# Reading an Antibody Interface on a PepSY Domain-Containing Protein

## The surface under the binder

The target is a PepSY domain-containing protein from *Pasteurella atlantica*. The binder is an antibody Fv, a paired VH and VL, and it covers the face of a β-sheet, a nearby loop rich in serine and lysine, and part of a helix near the chain's end. This surface is mostly polar and charged, with acidic side chains close to lysines and a short greasy stretch running through the middle.

Structures and outcomes alike were computed, not measured: what follows is likely, but no experiment has verified it.

Target sequence: MEEGDLAGSIKVVEKFSTEKAMLNRIWNLKEVQASNQYVVNKSNGKRKLKLLISKSPSKKENTDYCIKVVEDNGTNYVTHYNFVIYPESGKIMYLDVITGEEIELTDWRKSQDQ

Starting design, VH then VL: VH: EVQLVESGGGLVQPGGSLRLSCAASGFDIDDYSMHWVRQAPGKGLEWVASILAGRSAKSYADSVKGRFTISADTSKNTAYLQMNSLRAEDTAVYYCARALQGYRQTGSGAGLAYWGQGTLVTVSS VL: DIQMTQSPSSLSASVGDRVTITCRASQSIGNYLAWYQQKPGKAPKLLIYSADKLQSGVPSRFSGSRSGTDFTLTISSLQPEDFATYYCQQGRFNAITFGQGTKVEIK

The predicted pose of the binder on its target:
């Protein structure tokens, strides 16, 4: 399924697989899973978290993506988390909206435990 | 000259809605984080929400999460705060503020250098 | 959530006094701390950013310092225009927290 396609198909499949792989990595973060479980429980299964790609690569910037973890409350999306992911390295950073800085997941997790 | 002008405040009943605007001039809001900070009468400052329009990213205080929505229209150079399900404790002067430096620059910390004069929101029966 | 404990809540001082206001963060915030002055009916004015850097146009009698999670605003010689309320503010980890404020009054 992952490999074995023709060369042209491989390029297209790799692009889609990269975005799906990035979304899956964000989805599988323990904080995202815990928040989703909380939302599902509080809504009796009527709501859940979703992932949105909120920024794609620009002409000048590198190939990073901004991914929002949101809850659809029926009228709008409530953002729970903002992440930046770098597809070349696979690195995930927490986006600090206050400063615009990217925070290492380790540092962000320490702030959540205190 | 950097200027921020808030508008849209007024009297509203509990459970009601109101939309605040922050018209910006002298800079492009796509380049800076923009913030809403409120102050209840006789009380201290309380952060409400922030937006980084250039990254399409937002953050909210727990007290307003799910009820308020921050947004920006970069073509109008204006930030907004949509306030739904208003409560008496939301009564405050609402300030719009901009970060000291653009978010692609480092070293400014989290300082808010430019503020509007505020708009009053009163939530009462 | 990062808590900011600001002290004192108020103080009385005379012109010429040295005034010190402190804030303690509940966890490390690095230098992501600012100080503001607010006068009645006015928006806050940024005094200090990045814990110890003086904002443009702010008199040099204002200074900030950091020791670990303890932050200090100092006014070296209080002037009549310095009677106001002062706030510290942290802004790390995707949230802003203000201290409760310190009212500086005429003795």
């Amino acid at each position: 399924m992952e490999e074995g396609d023709l060369a042209g198909s491989i390029k297209v499949v790799e692009k889609f697989s990269t975005e799906k792989a990035m979304l899956n990595r964000i989805w599988n973060l323990k904080e995202v899973q815990a928040s989703n479980q909380y939302v599902v429980n509080k809504s009796n299964g009527k709501r859940k978290l979703k992932l949105l790609i909120s920024k794609s690569p620009s002409k000048k910037e590198n190939t990073d993506y901004c991914i929002k973890v949101v809850e659809d409350n029926g009228t709008n999306y409530v953002t729970h988390y903002n992440f930046v992911i770098y597809p070349e390295s696979g690195k995930i950073m927490y986006l600090d909206v206050i400063t615009g800085e990217e925070i290492e997941l380790t540092d962000w997790r320490k702030s959540q435990d205190q | 000259e950097v200027q921020l002008v808030e508008s849209g405040g007024g009297l509203v009943q509990p459970g009601g809605s109101l939309r605040l605007s922050c018209a910006a001039s002298g800079f492009d809001i796509d380049d800076y984080s923009m913030h809403w900070v409120r102050q209840a009468p006789g009380k201290g400052l309380e952060w409400v929400a922030s937006i980084l329009a250039g990254r399409s990213a937002k953050s909210y205080a727990d007290s307003v999460k799910g009820r308020f929505t921050i947004s920006a229209d970069t073509s109008k150079n204006t930030a907004y705060l949509q306030m739904n399900s208003l409560r008496a404790e939301d009564t405050a002067v609402y300030y719009c503020a901009r970060a000291l430096q653009g978010y692609r620059q480092t070293g400014s910390g989290a300082g808010l250098a430019y503020w509007g004069q505020g708009t009053l929101v009163t939530v009462s029966s | 959530d990062i808590q900011m404990t600001q002290s004192p809540s108020s103080l009385s001082a005379s012109v010429g006094d040295r005034v010190t206001i402190t804030c303690r963060a509940s966890q490390s915030i690095g230098n992501y701390l600012a100080w503001y002055q607010q006068k009645p009916g006015k928006a806050p004015k940024l005094l200090i950013y990045s814990a110890d850097k003086l904002q443009s146009g702010v008199p040099s009698r204002f200074s900030g310092s950091r020791s670990g999670t303890d932050f200090t605003l100092t006014i070296s010689s209080l002037q009549p225009e310095d009677f106001a309320t002062y706030y510290c503010q942290q802004g790390r980890f995707n949230a802003i927290t203000f201290g409760q404020g310190t009212k500086v009054e005429i003795k």

Numbering runs sequentially along each chain as shown. At the centre of the target's surface lies the stretch from L95 to E102. VH covered most of it, with R55 reaching the acidic pair D64 and E102, and R104 reaching E61. VL sat over D96, T99 and E101, and extended to W108 and S111 on the helix. Each variant below is compared with the running best, which at first is the starting design.

## CDR-H3 and CDR-H2 over the central strand

The VH Y103F variant should bind the target as well as the running best. Y103, in CDR-H3, came only slightly near the target's T99 and G100, and F103 packed against G100. The lost hydroxyl had made no polar contact, which may be why its removal mattered little. The starting design stayed the running best.

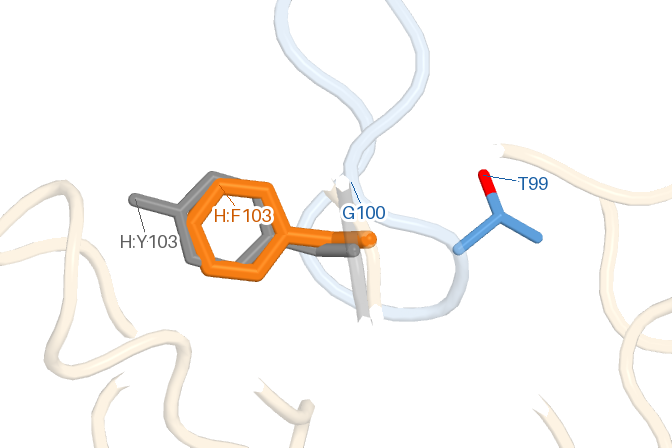
VH Y103F beside the target's T99 and G100, with the old side chain in gray, the new one in orange and the target's residues in blue. In every panel, a dashed line is a polar contact in that particular model; some don't hold up in repeat predictions, and the text doesn't count them.

Against the running best, the VH A57L + K58Y + G109Q variant was predicted to lose on affinity. In CDR-H2, A57 had packed on the target's N82, and L57 spread over K68, N82, L95 and V97. K58 had made a backbone H-bond to N82, which Y58 lacked, and S59 next door lost its packing on V97. Q109, in CDR-H3, stayed at the margin near T99, as G109 had. Perhaps the added greasy contact did not repay the lost H-bond, but the three swaps cannot be separated. The running best was unchanged.

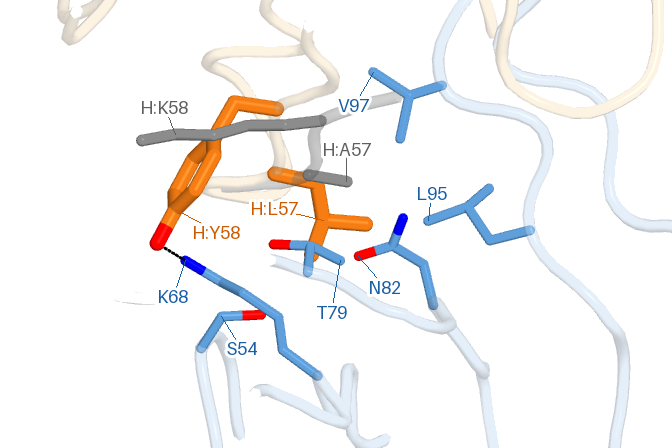
VH A57L and K58Y near the target's S54, K68, T79, N82, L95 and V97.

## CDR-L1 at E101, CDR-H2 at the acidic pair

The VL Y32L variant of this binder was predicted to be a weaker binder than the running best. Y32, in CDR-L1, had packed on the target's T99 and E101 and H-bonded to E101; L32 kept no steady contact. Leucine cannot form that H-bond, a likely reason for the loss, since this swap was made alone. New contacts elsewhere, including one from VH S108 to E101, did not make up for it. The starting design was kept.

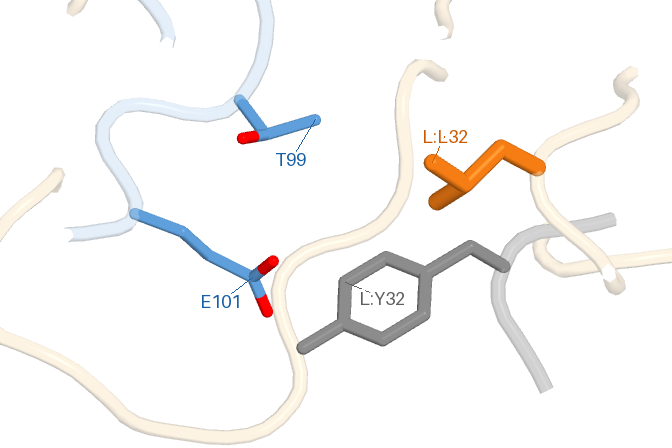
VL Y32L beside the target's T99 and E101.

With VH R55I + A57V + K58L in place, the target was predicted to be engaged worse than by the running best. All three lie in CDR-H2. R55 had formed salt bridges with the target's D64 and E102 and packed on L95, while A57 and K58 both met N82. The model gave no trustworthy placement for the variant, so its new contacts cannot be read. Isoleucine carries no charge to offer the two acids, which probably hurt, though the other swaps may share the blame. Again the starting design was retained.

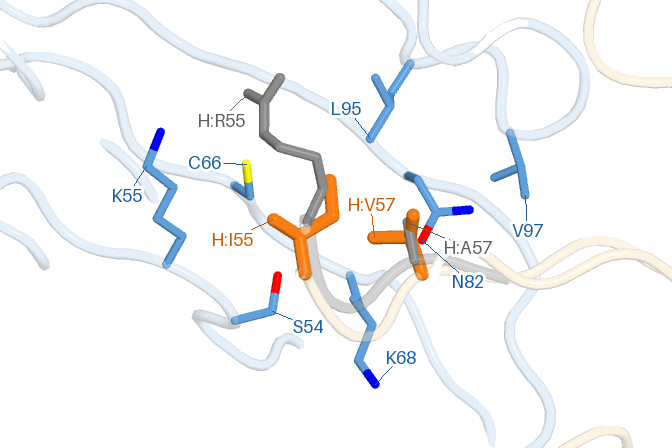
VH R55I and A57V near the target's S54, K55, C66, K68, N82, L95 and V97.

## The VH centre, from V97 to G100

VH Y103A + G109N is likely an improvement. Both positions are in CDR-H3 and had only marginal contact with the target, Y103 near T99 and G100, G109 near T99. A103 and N109 were no closer. The gains appeared elsewhere: VH D31 formed a salt bridge with K59, and VH L52 packed on L95 and G100, while VL F93 let go of I103. Trimming the tyrosine may have let the neighbouring loops settle, but the contacts do not prove it, nor do they say which swap helped. This variant became the running best.

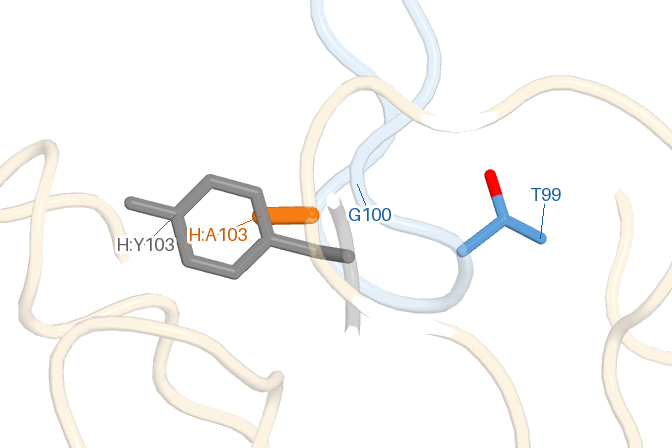
VH Y103A beside the target's T99 and G100.

The sequence containing VH S50G + VL S28T, by prediction, bound the target more loosely. S50, in CDR-H2, sat at the edge of contact with the target's V97 and I98, and G50 came near V97 alone. In CDR-L1, neither S28 nor T28 held a steady contact. The salt bridge from VH D31 to K59 disappeared, as did a backbone-to-backbone H-bond between VH R104 and G100. Why such distant contacts should change is not clear from the model. The running best stood.

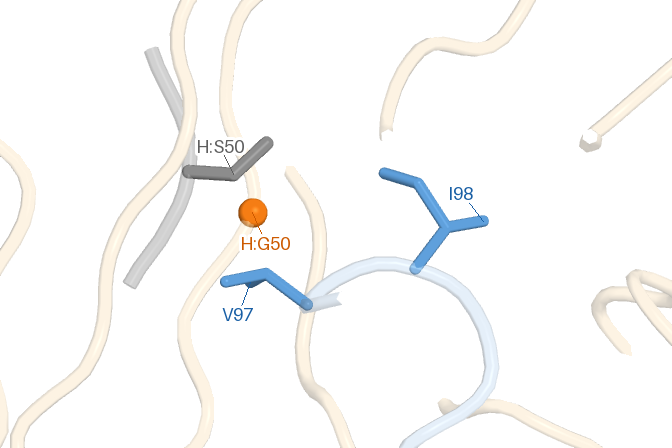
VH S50G beside the target's V97 and I98.

The VH S33Y variant should bind the target far less tightly than the running best. S33, in CDR-H1, used its small side chain to H-bond to the backbone of the target's I98. With Y33 the model found no placement it could trust. The simplest inference is size: a tyrosine is much larger than the serine it replaced in the middle of the interface. The swap was not carried forward.

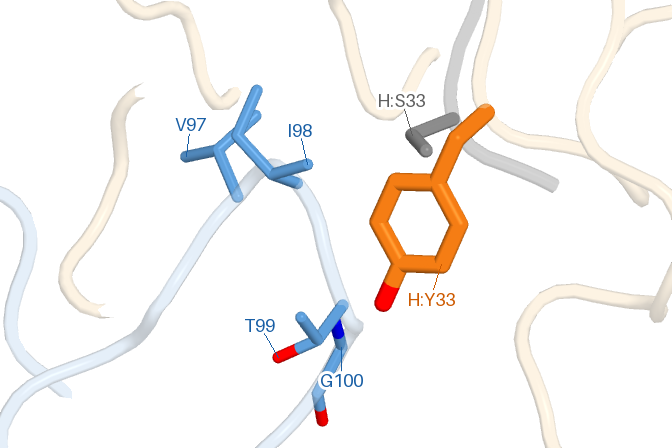
VH S33Y near the target's V97, I98, T99 and G100.

## The K68 edge and CDR-L3

Against the running best, the VH S56D variant was predicted to win on affinity. S56, in CDR-H2, had made a backbone H-bond to the target's K68; D56 remained close to K68 but without a firm contact. Two bonds elsewhere also went, from VH D31 to K59 and from VH S108 to E101. The contact list therefore does not account for the gain, although a negative charge near a lysine is a reasonable explanation. D56 was carried forward in the new running best.

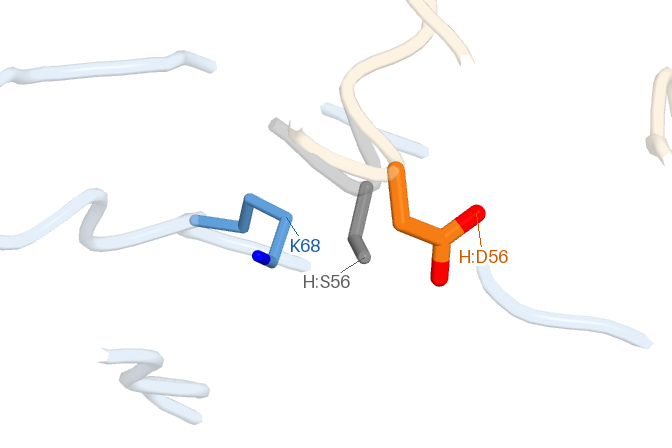
VH S56D beside the target's K68.

The VH A103R + VL F93G + N94K variant of this binder was predicted to be a stronger binder than the running best. In CDR-H3, A103 had little contact, whereas R103 formed a salt bridge with the target's E61, H-bonded to S58 and packed on G100. In CDR-L3, F93 gave up its packing on I103 and S111, but G93 kept a backbone H-bond to D96 and added one with V97. N94 had H-bonded to Y94, D96 and V97, and K94 made no firm contact. The whole binder also shifted, and VH S33 now H-bonded to the backbones of V97 and G100. Arginine's charge suits E61, yet the gain belongs to the set. This became the running best.

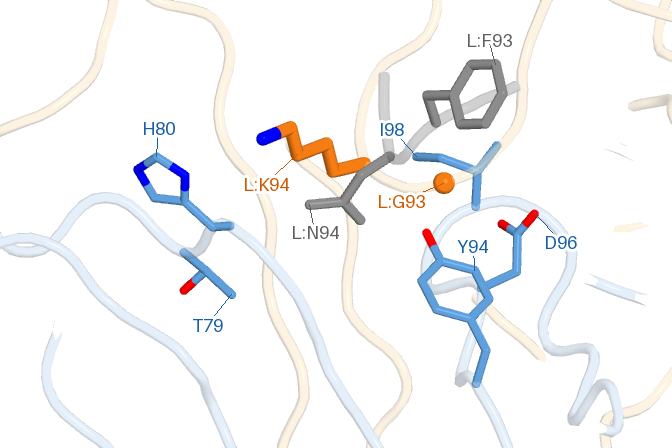
VL F93G and N94K near the target's T79, H80, Y94, D96 and I98, with the old binder laid onto the new pose.

## The lysine and acid patch at K60 and E61

With VH G54L + R104P + VL S28Y in place, the target was predicted to be engaged far worse than by the running best. G54, in CDR-H2, had made a backbone H-bond to the target's S56. R104, in CDR-H3, had packed on K60 and bridged to E61, and S28, in CDR-L1, had H-bonded to the backbone of Q114. No reliable placement came out for the variant. Proline cannot replace arginine's charge beside E61, one probable cost among three swaps. The running best was left as it was.

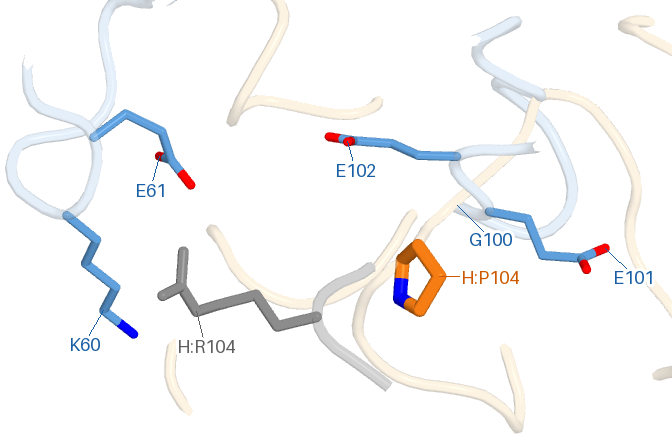
VH R104P near the target's K60, E61, G100, E101 and E102, with the variant laid onto the earlier design's pose.

VH D30I + D31N is likely a setback. Both residues are in CDR-H1. D30 had H-bonded to the target's S58 while sitting uncomfortably close to E61, a like charge; I30 merely packed on S58. D31 had formed a salt bridge with K60, and N31 held nothing steady. The bridges from VH D28 to K60 and from VH R104 to E61 were lost too. Removing negative charge beside K60 probably cost more than easing the repulsion at E61 returned. Neither swap was kept.

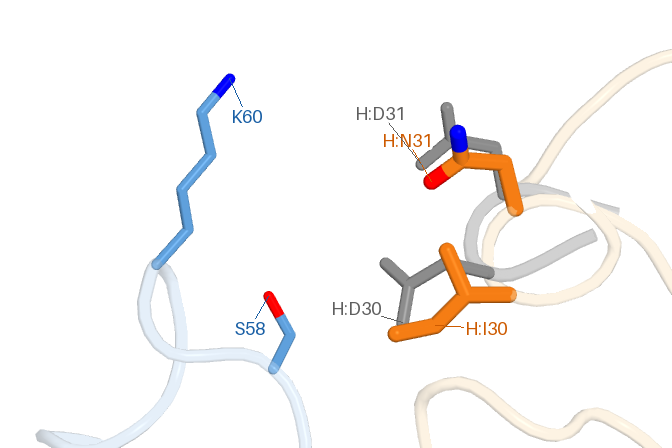
VH D30I and D31N beside the target's S58 and K60.

## CDR-H3 away from the target, CDR-H2 at D64 and E102

The sequence containing VH A110S, by prediction, bound the target with unchanged tightness. Position 110 lies in a part of CDR-H3 that had no steady contact with the target, as alanine or as serine. A small swap there had little to disturb. The running best remained in place.

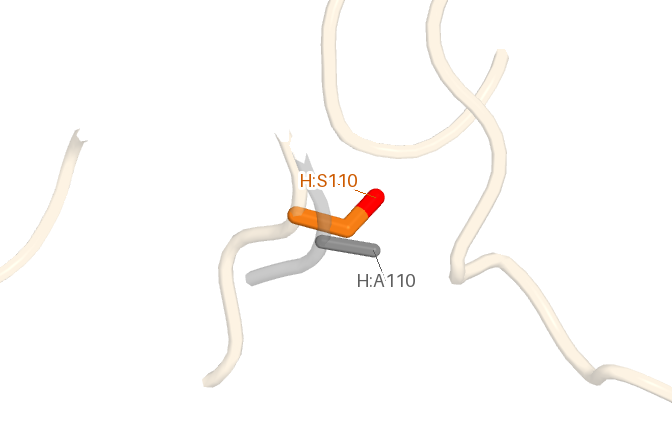
VH A110S, with no target residue close enough to be drawn.

The VH R55Y variant should bind the target far less tightly than the running best. R55 had formed salt bridges with the target's D64 and E102, H-bonded to S56 and Y86, and packed on E61, C66, V84 and L95. Y55 still packed widely and H-bonded to both acids, but it made no salt bridge. As this was the only swap, the loss of positive charge is the likeliest cause: shape and H-bonds did not stand in for it. R55 stayed.

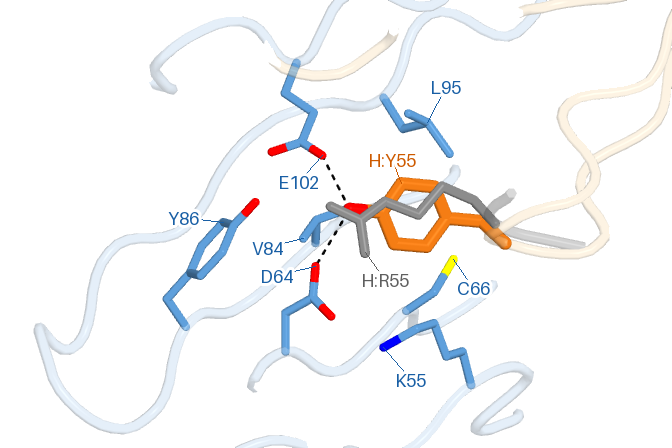
VH R55Y near the target's K55, D64, C66, V84, Y86, L95 and E102.

## CDR-L3 at the helix, CDR-H2 and CDR-H3 at the acids

Against the running best, the VH S33T + VL R92G + G93F variant was predicted to lose heavily on affinity. T33 kept the H-bonds to the backbones of the target's V97 and G100. In CDR-L3, R92 had H-bonded to S111 and Q112 on the helix, and G92 could not. F93 packed on Y94 and W108 while keeping the backbone bonds to D96 and V97. The missing arginine is a plausible cause, but the swaps were not tested apart. The running best held.

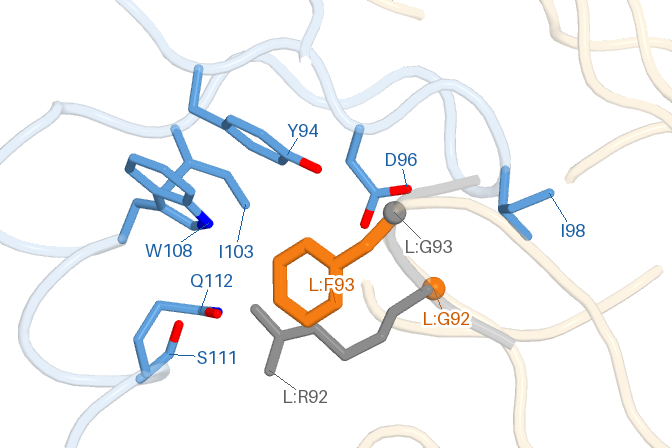
VL R92G and G93F near the target's Y94, D96, I98, I103, W108, S111 and Q112.

The VH R104L + VL G91I + R92W variant of this binder was predicted to be a much weaker binder than the running best. L104 lost R104's salt bridge with the target's E61 and its packing on K60. I91 packed on I98 and T99, and W92 packed on S111 in place of R92's H-bonds to S111 and Q112. Greasy contact seems to have been a poor exchange for polar and charged contact, whichever swap weighed most. Nothing was carried forward.

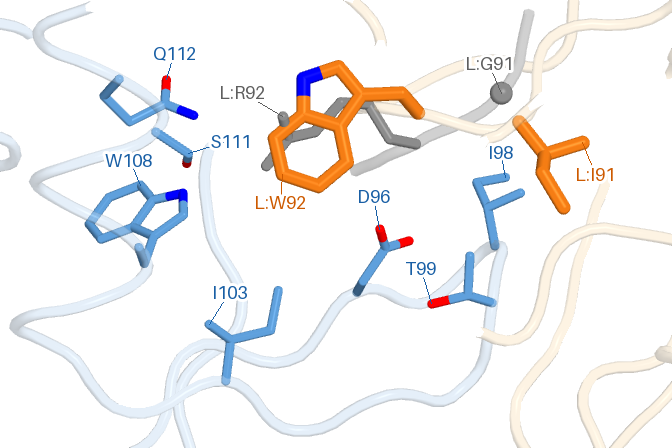
VL G91I and R92W near the target's D96, I98, T99, I103, W108, S111 and Q112.

With VH L52I + R55E + A57P in place, the target was predicted to be engaged far worse than by the running best. L52 had packed on the target's L95 and G100, R55 had bridged D64 and E102, and A57 had only light contact. The variant had no dependable placement. E55 would set a negative charge against two others, a likely source of trouble, though L52I and A57P came with it. The running best was retained.

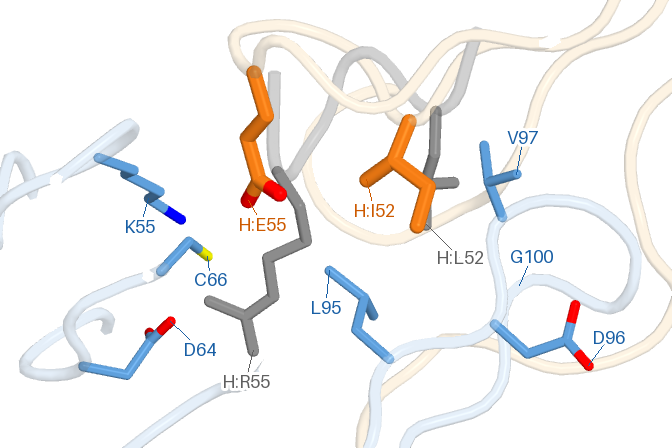
VH L52I and R55E near the target's K55, D64, C66, L95, D96, V97 and G100.

VH R103Y + VL Y32F is likely a large setback. Y103 still packed on the target's G100 but lost R103's salt bridge with E61 and H-bond to S58. F32 lost Y32's H-bond to E101 and its packing on T99. Both swaps removed polar partners for acidic residues, which fits the result without dividing the blame. The running best did not change.

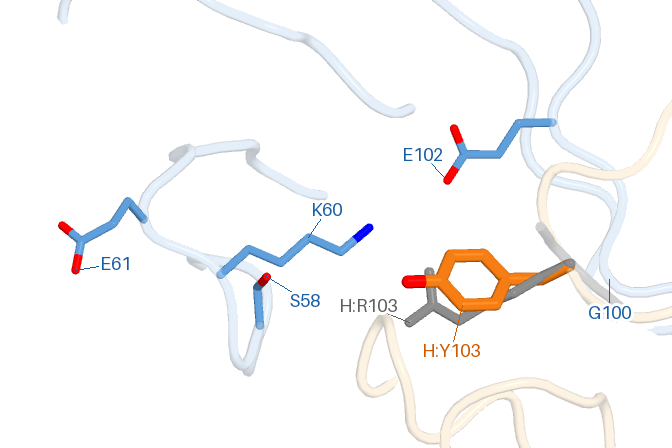
VH R103Y near the target's S58, K60, E61, G100 and E102.

## The best design and what this target wants

The overall best was the variant that brought in VH A103R + VL F93G + N94K, on top of VH G109N and S56D. It was predicted to bind far more tightly than the starting design.

Final design, VH then VL: VH: EVQLVESGGGLVQPGGSLRLSCAASGFDIDDYSMHWVRQAPGKGLEWVASILAGRDAKSYADSVKGRFTISADTSKNTAYLQMNSLRAEDTAVYYCARALQGRRQTGSNAGLAYWGQGTLVTVSS VL: DIQMTQSPSSLSASVGDRVTITCRASQSIGNYLAWYQQKPGKAPKLLIYSADKLQSGVPSRFSGSRSGTDFTLTISSLQPEDFATYYCQQGRGKAITFGQGTKVEIK

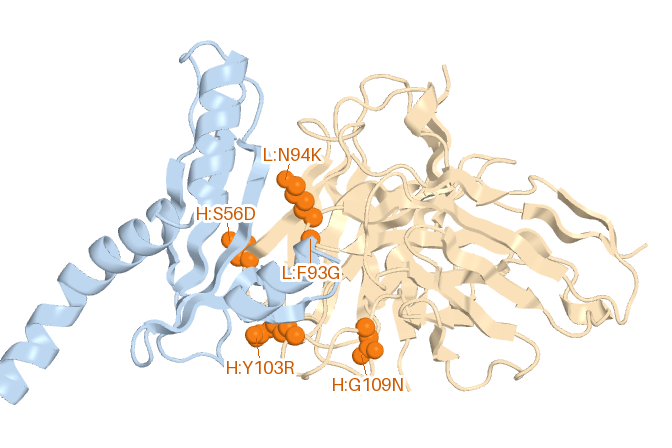
The whole final complex, with the target in pale blue, the binder in pale orange and the side chains that differ from the start as orange spheres.

The predictions favor matching charge with opposite charge. VH 55 is the clearest case: it wants arginine facing D64 and E102, and tyrosine alone was costly. VH 104 also appears to want arginine, near E61, though proline and leucine were tried there only in company. Arginine at VH 103 came in with a better set, while phenylalanine did no more than match the original tyrosine. Aspartates at VH 30 and 31 seem to suit S58 and K60, and one at VH 56 suits the neighbourhood of K68.

Near V97 to G100, VH 33 should stay small and able to H-bond; serine did this well, tyrosine did not, and threonine remains unresolved. VL 32 wants a tyrosine for T99 and E101: leucine alone weakened the binder, and phenylalanine fared badly alongside another swap. VL 92 probably wants arginine for S111 and Q112. Glycine at VL 93 is compatible with the best design, but its own contribution is unknown.

What to avoid is trading these polar and charged contacts for greasy bulk, which did not pay in any set where it was tried, and placing negative charge at VH 55. Positions without steady contact, such as VH 110, offer little to gain.